# Substitutions in a minibinder for LOB domain-containing protein 3

The target was LOB domain-containing protein 3 from Pentapetalae, possibly a single domain of it.

Target sequence: MGLQSVSRGRTHQPCAACRMLRRRCDSSCILAPYFPCDEMDKFAKVHNVFGASNVIKMIQIVEERNREDAVKALVYEATARIRDPVYGSTGAICQLQKMVQELKMQL

Starting binder sequence: LIKKIEKILKPLLKILKYRSILYIIFKSFGEKLKKDDDDDDDDDDDFDDEEIAEAFLKFADKTFEKVVKLRKEVKELLKK

Predicted complex (target, then binder):
């Protein structure tokens, strides 16, 4: 399957998700508001870690007003898992707990 | 010293907020994958929805109480 031709699509640019998935991006795309076409790296992380269908399903279960924060949280976890495939953000939380205890001692 | 504490603790609150959101998402998503209905017996198992669901639920439960406790501790420190 080759790339979709974009001739005469001057008003429509596929979002980063649809560009990466090589699919048509229309006005009903649930990913477009959260993965603009200039943020390919953002979608690449969640795609790599969770898979596109899982990301879509997880966003769908969240109330629309909360979806932006949900996407930010998913990107954060994906970034953490890329850096630490065994622990993801759990390892970072443990390190933060240690830092908080050290700061308490400095007070 | 107080400036260092704020520079460290404020990003921590954002991270802990994200982890609380992830708990809700992963709990809800994992439960839906586990048994959406009784007709979900697909035998062409490239996708093990039950294994995926267990991974999401385990992640959500493993750290939830630690995140809640740490969030309270950070908020207390910032109020000083």
């Amino acid at each position: 399957m080759g790339l979709q031709s974009v001739s005469r699509g001057r008003t429509h640019q596929p979002c980063a998700a649809c560009r990466m998935l090589r699919r048509r991006c229309d006005s009903s795309c649930i990913l477009a508001p959260y993965f603009p076409c200039d943020e390919m790296d953002k979608f690449a992380k969640v795609h790599n870690v969770f898979g596109a269908s899982n990301v879509i399903k997880m966003i769908q279960i969240v109330e629309e007003r909360n979806r932006e924060d949900a996407v930010k949280a998913l990107v954060y976890e994906a970034t953490a898992r890329i850096r630490d495939p065994v622990y993801g953000s759990t390892g970072a939380i443990c390190q933060l707990q240690k830092m908080v205890q050290e700061l308490k001692m400095q007070l | 010293l107080i400036k260092k504490i704020e520079k460290i603790l404020k990003p921590l609150l954002k991270i802990l907020k994200y982890r609380s959101i992830l708990y809700i998402i992963f709990k809800s998503f994992g439960e839906k994958l586990k048994k959406d209905d009784d007709d979900d017996d697909d035998d062409d198992d490239d996708f093990d929805d039950e294994e995926i669901a267990e991974a999401f639920l385990k992640f959500a439960d493993k750290t939830f109480e630690k995140v809640v406790k740490l969030r309270k501790e950070v908020k207390e420190l910032l109020k000083k």

Every structure and binding effect described here was predicted by computation, and none was measured.

Trial 1. The first substitution was K to Q at position 32, in the binder's first helix. The predicted binding call against the target was no change. K32 had rested against the target's I61, whereas Q32 only grazed it. Neither that contact nor the positive charge seemed to matter much, and the starting design remained the parent.

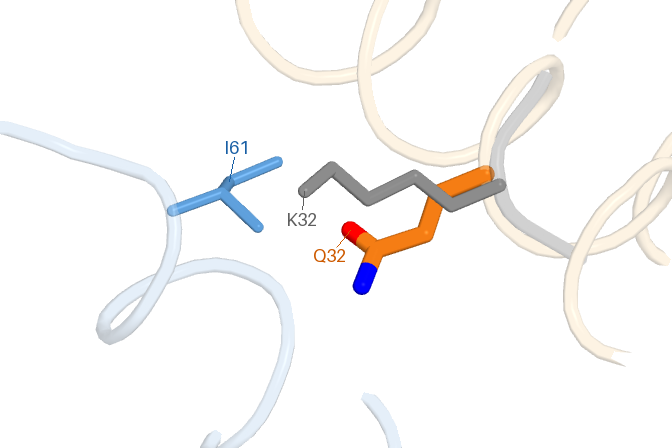
K to Q at position 32 beside the target's I61, with the old side chain in gray, the new one in orange and the target in blue. Only one of the repeated predictions is pictured each time, with dashes for its possible hydrogen bonds; only those that persist from model to model count as bonds in the text.

Trial 2. Three substitutions came together in the first helix: I to Q at position 15, L to F at position 22 and S to T at position 28. The variant was predicted to bind the target worse. In the parent, I15 lay against the target's Y76 and L96, L22 against A73, L74 and E77, and S28 just reached I61. The variant could not be placed reliably on the target. A polar group at 15 or a bulky ring at 22 might have disturbed the fit, but their effects could not be separated.

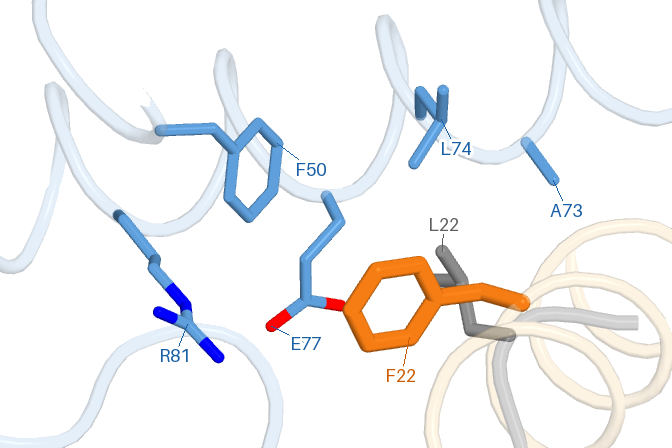
L to F at position 22, with the target's F50, A73, L74, E77 and R81.

Trial 3. K to R at position 17 rendered the binder neither more nor less potent in the prediction. Both side chains are long and positively charged, and both formed a salt bridge with the target's D69, which probably explained the tie. The parent was kept.

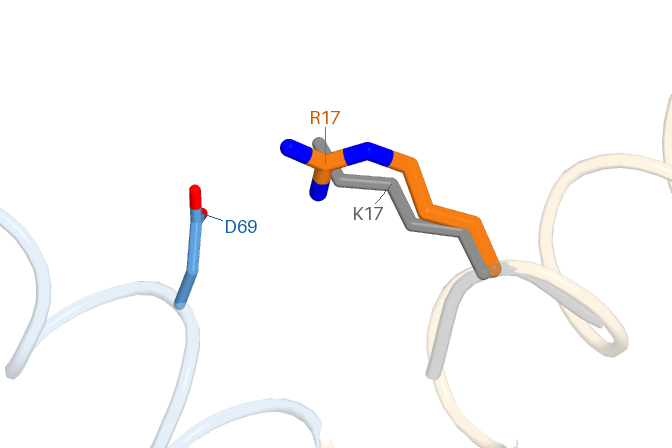
K to R at position 17, with the target's D69.

Trial 4. This trial combined L to P at position 1, P to E at position 11 and G to K at position 30. The predicted binding call was a large gain. P11 had made no lasting contact, but E11 lay against the target's L96. P1 gave up a faint touch on Q106, and position 30 stayed clear of the target. Elsewhere the binder's I8 reached V100, K14 reached Y76 and I15 traded L96 for I93, while L9 left L103 and F56 left F50. Proline and glycine both tend to destabilize the middle of a helix, so replacing them plausibly steadied the first helix, though no substitution could be credited alone. This variant became the parent.

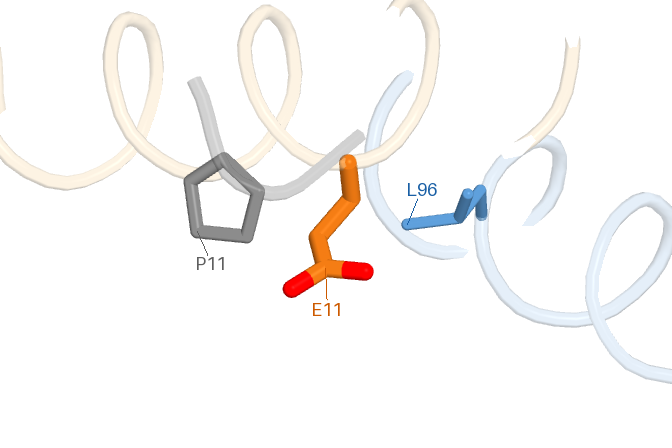
P to E at position 11, with the target's L96.

Trial 5. The variant with F to L at position 26 was expected to bind the target worse. The ring of F26 had nestled against the target's F50 and M58, while L26 scarcely reached M58. The binder's L22 also lost A73, and its F29 lost I61. Leucine is hydrophobic too, but it was apparently too small to fill this space.

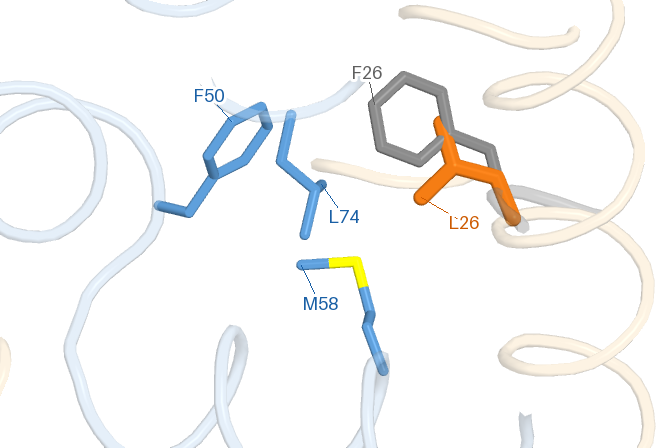
F to L at position 26, with the target's F50, M58 and L74.

Trial 6. K to M at position 14, I to W at position 21 and I to Q at position 52 together rendered the binder much less potent in the model. M14 lost the contact that K14 had with the target's Y76. I21 had covered D69, A70 and A73, whereas the larger W21 lay against N66 and D69, away from the alanines. In the second helix, Q52 kept nothing of the hold I52 had on F50 and R81. Each position surrendered nonpolar contact, so any of them might have contributed.

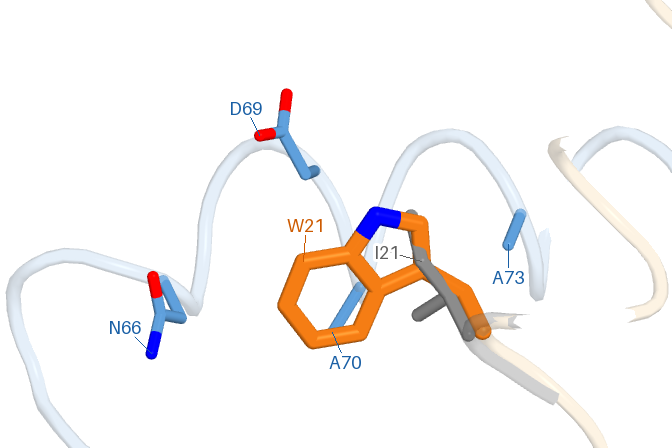
I to W at position 21, with the target's N66, D69, A70 and A73.

Trial 7. For K to P at position 32, the predicted binding call was a loss. A light touch on the target's I61 vanished and the pose shifted. The binder's N-terminal residues gained contacts with K104 and L107, while K14 left Y76, I25 left A70 and F29 left N54. Since glutamine had been tolerated here, the likely cause was proline distorting the helix rather than the removal of lysine.

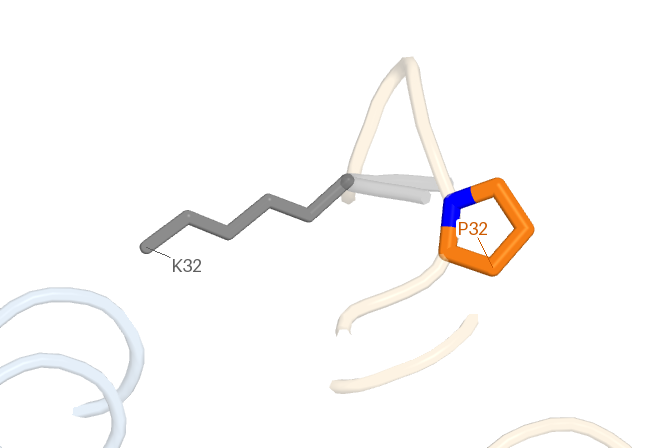
K to P at position 32, with the old binder laid onto the new pose and no target residue close enough to draw.

Trial 8. The next variant carried L to D at position 12, I to D at position 21 and F to I at position 29. It was predicted to bind far worse. In the parent, L12 met the target's L96, I21 met D69, A70 and A73, and F29 spread across N54, K57, M58 and I61. No dependable pose emerged for the variant. Burying aspartates is costly, and D21 might also have been repelled by the target's D69, but the smaller side chain at 29 could have shared the blame.

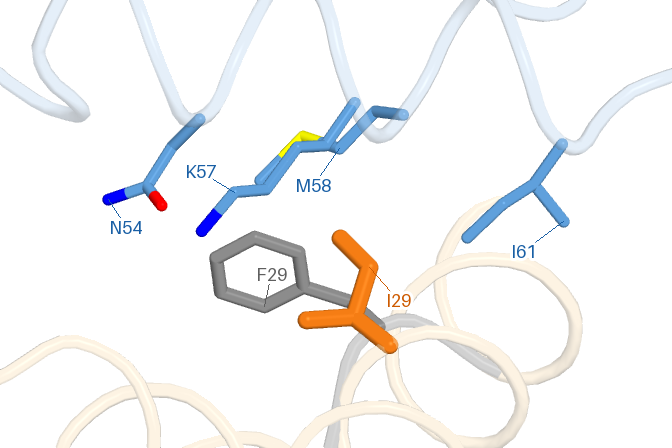
F to I at position 29, with the target's N54, K57, M58 and I61.

Trial 9. R to K at position 19, F to W at position 29 and D to N at position 43 rendered the binder much less potent, as computed. K19 kept the hydrogen bonds of R19 to the target's S89 and T90 and added a salt bridge with E77. W29 touched the same residues as F29, and loop position 43 stayed off the target. Those contacts did not explain the loss. The pose shifted, however, and the binder's F26 left F50, K14 left Y76 and D49 lost its hydrogen bond to N54.

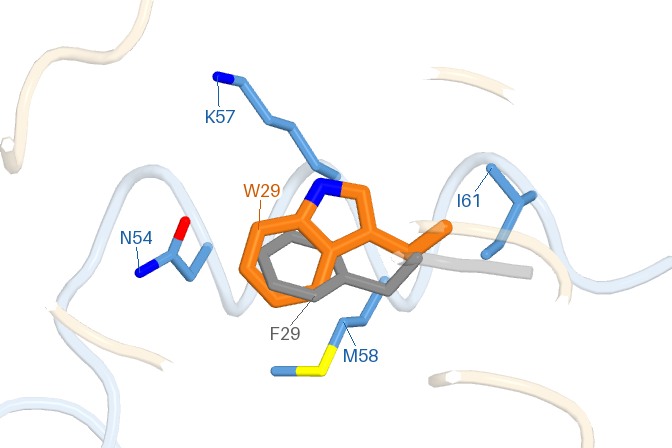
F to W at position 29, with the target's N54, K57, M58 and I61.

Trial 10. For F to Q at position 47, in the binder's loop, the predicted binding call was no change. F47 had leaned on the target's V49 and F50, and Q47 made no persistent contact. A hydrophobic contact offered by a presumably flexible loop seemed to be worth little. The parent from trial 4 stayed in place.

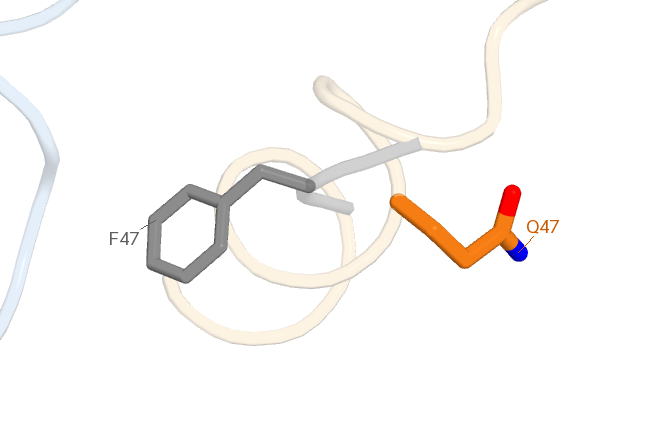
F to Q at position 47, with the old binder laid onto the new pose and no target residue near enough to show.

Trial 11. The variant with Y to L at position 18 was predicted to bind the target better. Y18 had touched the target's K72, A73 and Y76, and L18 kept A73 and Y76. Further along the helix, I25 and F26 gained L74, and F26 also reached E77. Meanwhile I8 left V100, K14 left Y76 and K17 lost its salt bridge with D69. The smaller side chain may have let the helix settle more snugly around the target's L74. This variant became the parent.

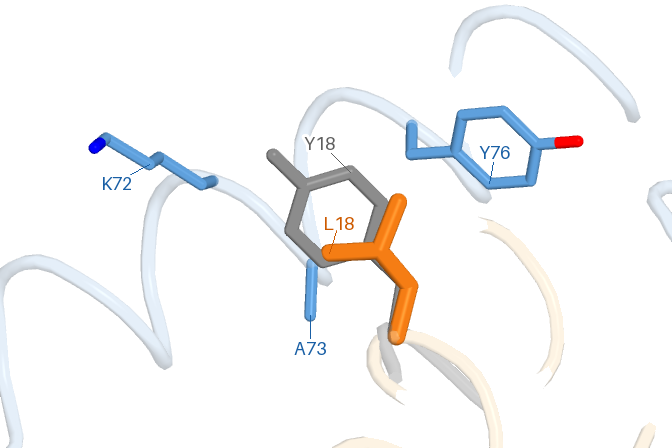
Y to L at position 18, with the target's K72, A73 and Y76.

Trial 12. F to L at position 26, now made on the new parent, rendered the binder much less potent in the prediction. F26 had engaged the target's F50, M58, L74 and E77, while L26 again only brushed M58. The binder's L22 lost A73 and L74, and I25 lost L74, despite new contacts for I8 and L9 near V100. As in trial 5, the ring appeared to support its neighbors' packing as well as its own.

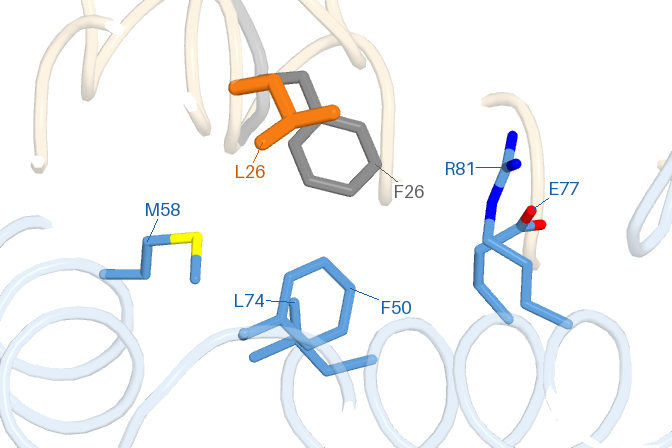
F to L at position 26, with the target's F50, M58, L74, E77 and R81.

Trial 13. For F to W at position 29, this time alone, the predicted binding call was a large loss. W29 retained the target's N54 and M58 but lost K57 and I61. The binder's I25 and F26 also came away from L74, and R19 from I93. The larger ring probably fitted poorly and disturbed the seating of the helix, which might also have accounted for trial 9.

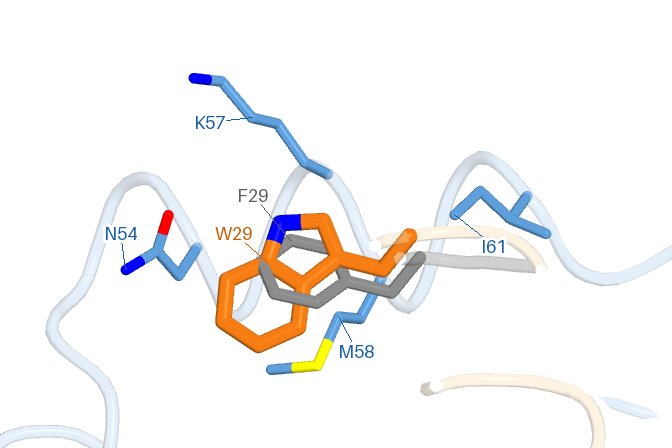
F to W at position 29, shown with the target's N54, K57, M58 and I61.

Trial 14. This variant combined K to E at position 14, L to N at position 22 and S to K at position 28. It was expected to bind the target about as well. Position 14 had no stable contact before or after, and K28 lay against the target's I61 as S28 had. N22 gave up L74 and E77 but stayed against A73 and hydrogen-bonded to its backbone. That bond may have offset the lost packing, although the other substitutions could also have compensated. The parent was retained.

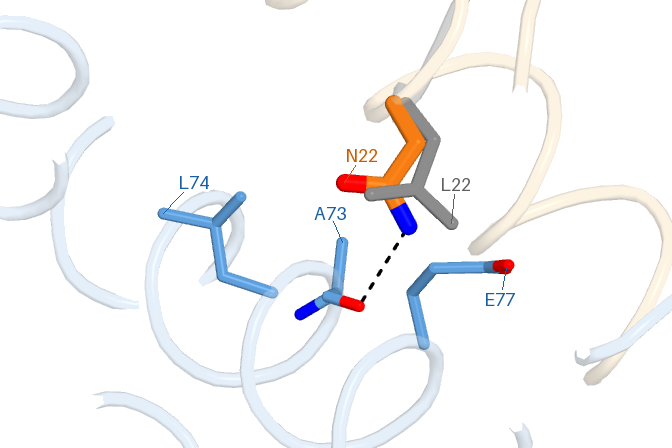
L to N at position 22, with the target's A73, L74 and E77.

Trial 15. I to K at position 15, A to L at position 55 and F to Y at position 56 rendered the binder much less potent, as modelled. I15 had sat against the target's Y76 and I93, while A55 and F56 only skimmed the surface around R81. The variant had no trustworthy pose. As in trial 2, a polar residue at 15 faced a hydrophobic patch, but added bulk at 55 and 56 was another possible cause.

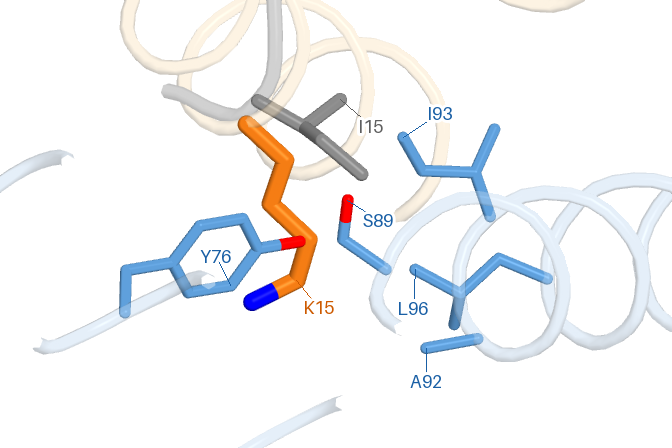
I to K at position 15, with the target's Y76, S89, A92, I93 and L96.

Trial 16. For I to D at position 52, the predicted binding call was a large loss. I52 had pressed against the target's F50 and N54 and made a backbone hydrogen bond to R81. D52 held none of these, the pose shifted, and the binder's I25 and F26 lost L74. Glutamine had also lost contact here in trial 6, suggesting that a hydrophobic side chain anchored this part of the second helix.

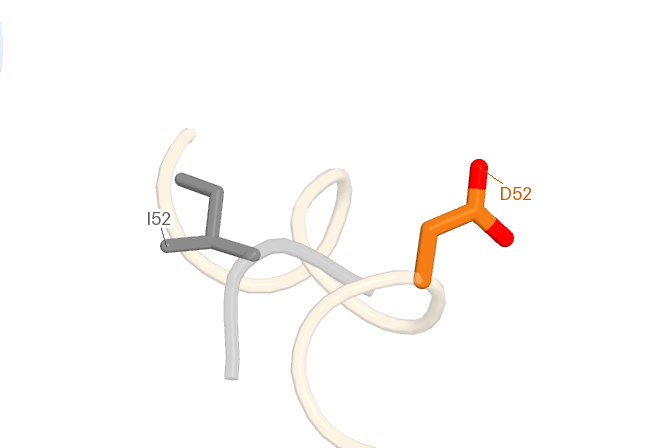
I to D at position 52, with the old binder laid onto the new pose and no target residue within drawing range.

Trial 17. The variant with D to E at position 36 was predicted to bind the target about as well. This loop position made no lasting contact in either form and kept its negative charge, so there was little reason for a difference. The parent was unchanged.

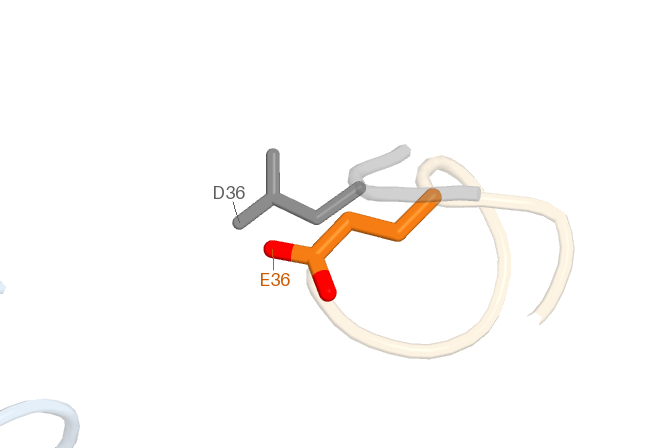
D to E at position 36, with no target residue close enough to draw.

The best design overall was the parent from trial 11, which was predicted to bind far better than the start and had a confidently modelled interface. It carried L to P at position 1, P to E at position 11, Y to L at position 18 and G to K at position 30.

Final binder sequence: PIKKIEKILKELLKILKLRSILYIIFKSFKEKLKKDDDDDDDDDDDFDDEEIAEAFLKFADKTFEKVVKLRKEVKELLKK

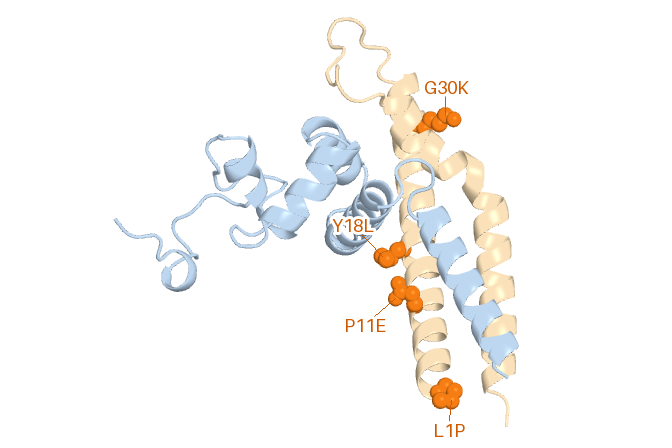
The whole final complex, with the target in pale blue, the binder in pale orange and the side chains that differ from the start as orange spheres.

For this target, the predictions favored well-fitted hydrophobic side chains around its F50, M58, A73 and L74. The clearest preferences in the binder were phenylalanine over leucine at 26, phenylalanine over tryptophan at 29, isoleucine over aspartate at 52 and leucine over tyrosine at 18. Keeping L12, I15 and I21 nonpolar and moderate in size also looked favorable, although they were only changed alongside other positions. The binder's second helix lay along the target's I93, V100 and K104, but those contacts went untested.

The predictions tolerated glutamine at binder positions 32 and 47, arginine at 17, glutamate at 36 and, in combination, asparagine at 22. They favored a first helix without internal proline and possibly without glycine. The changes to avoid were shrinking the ring at 26, enlarging the one at 29 and putting charge against the target's hydrophobic surface.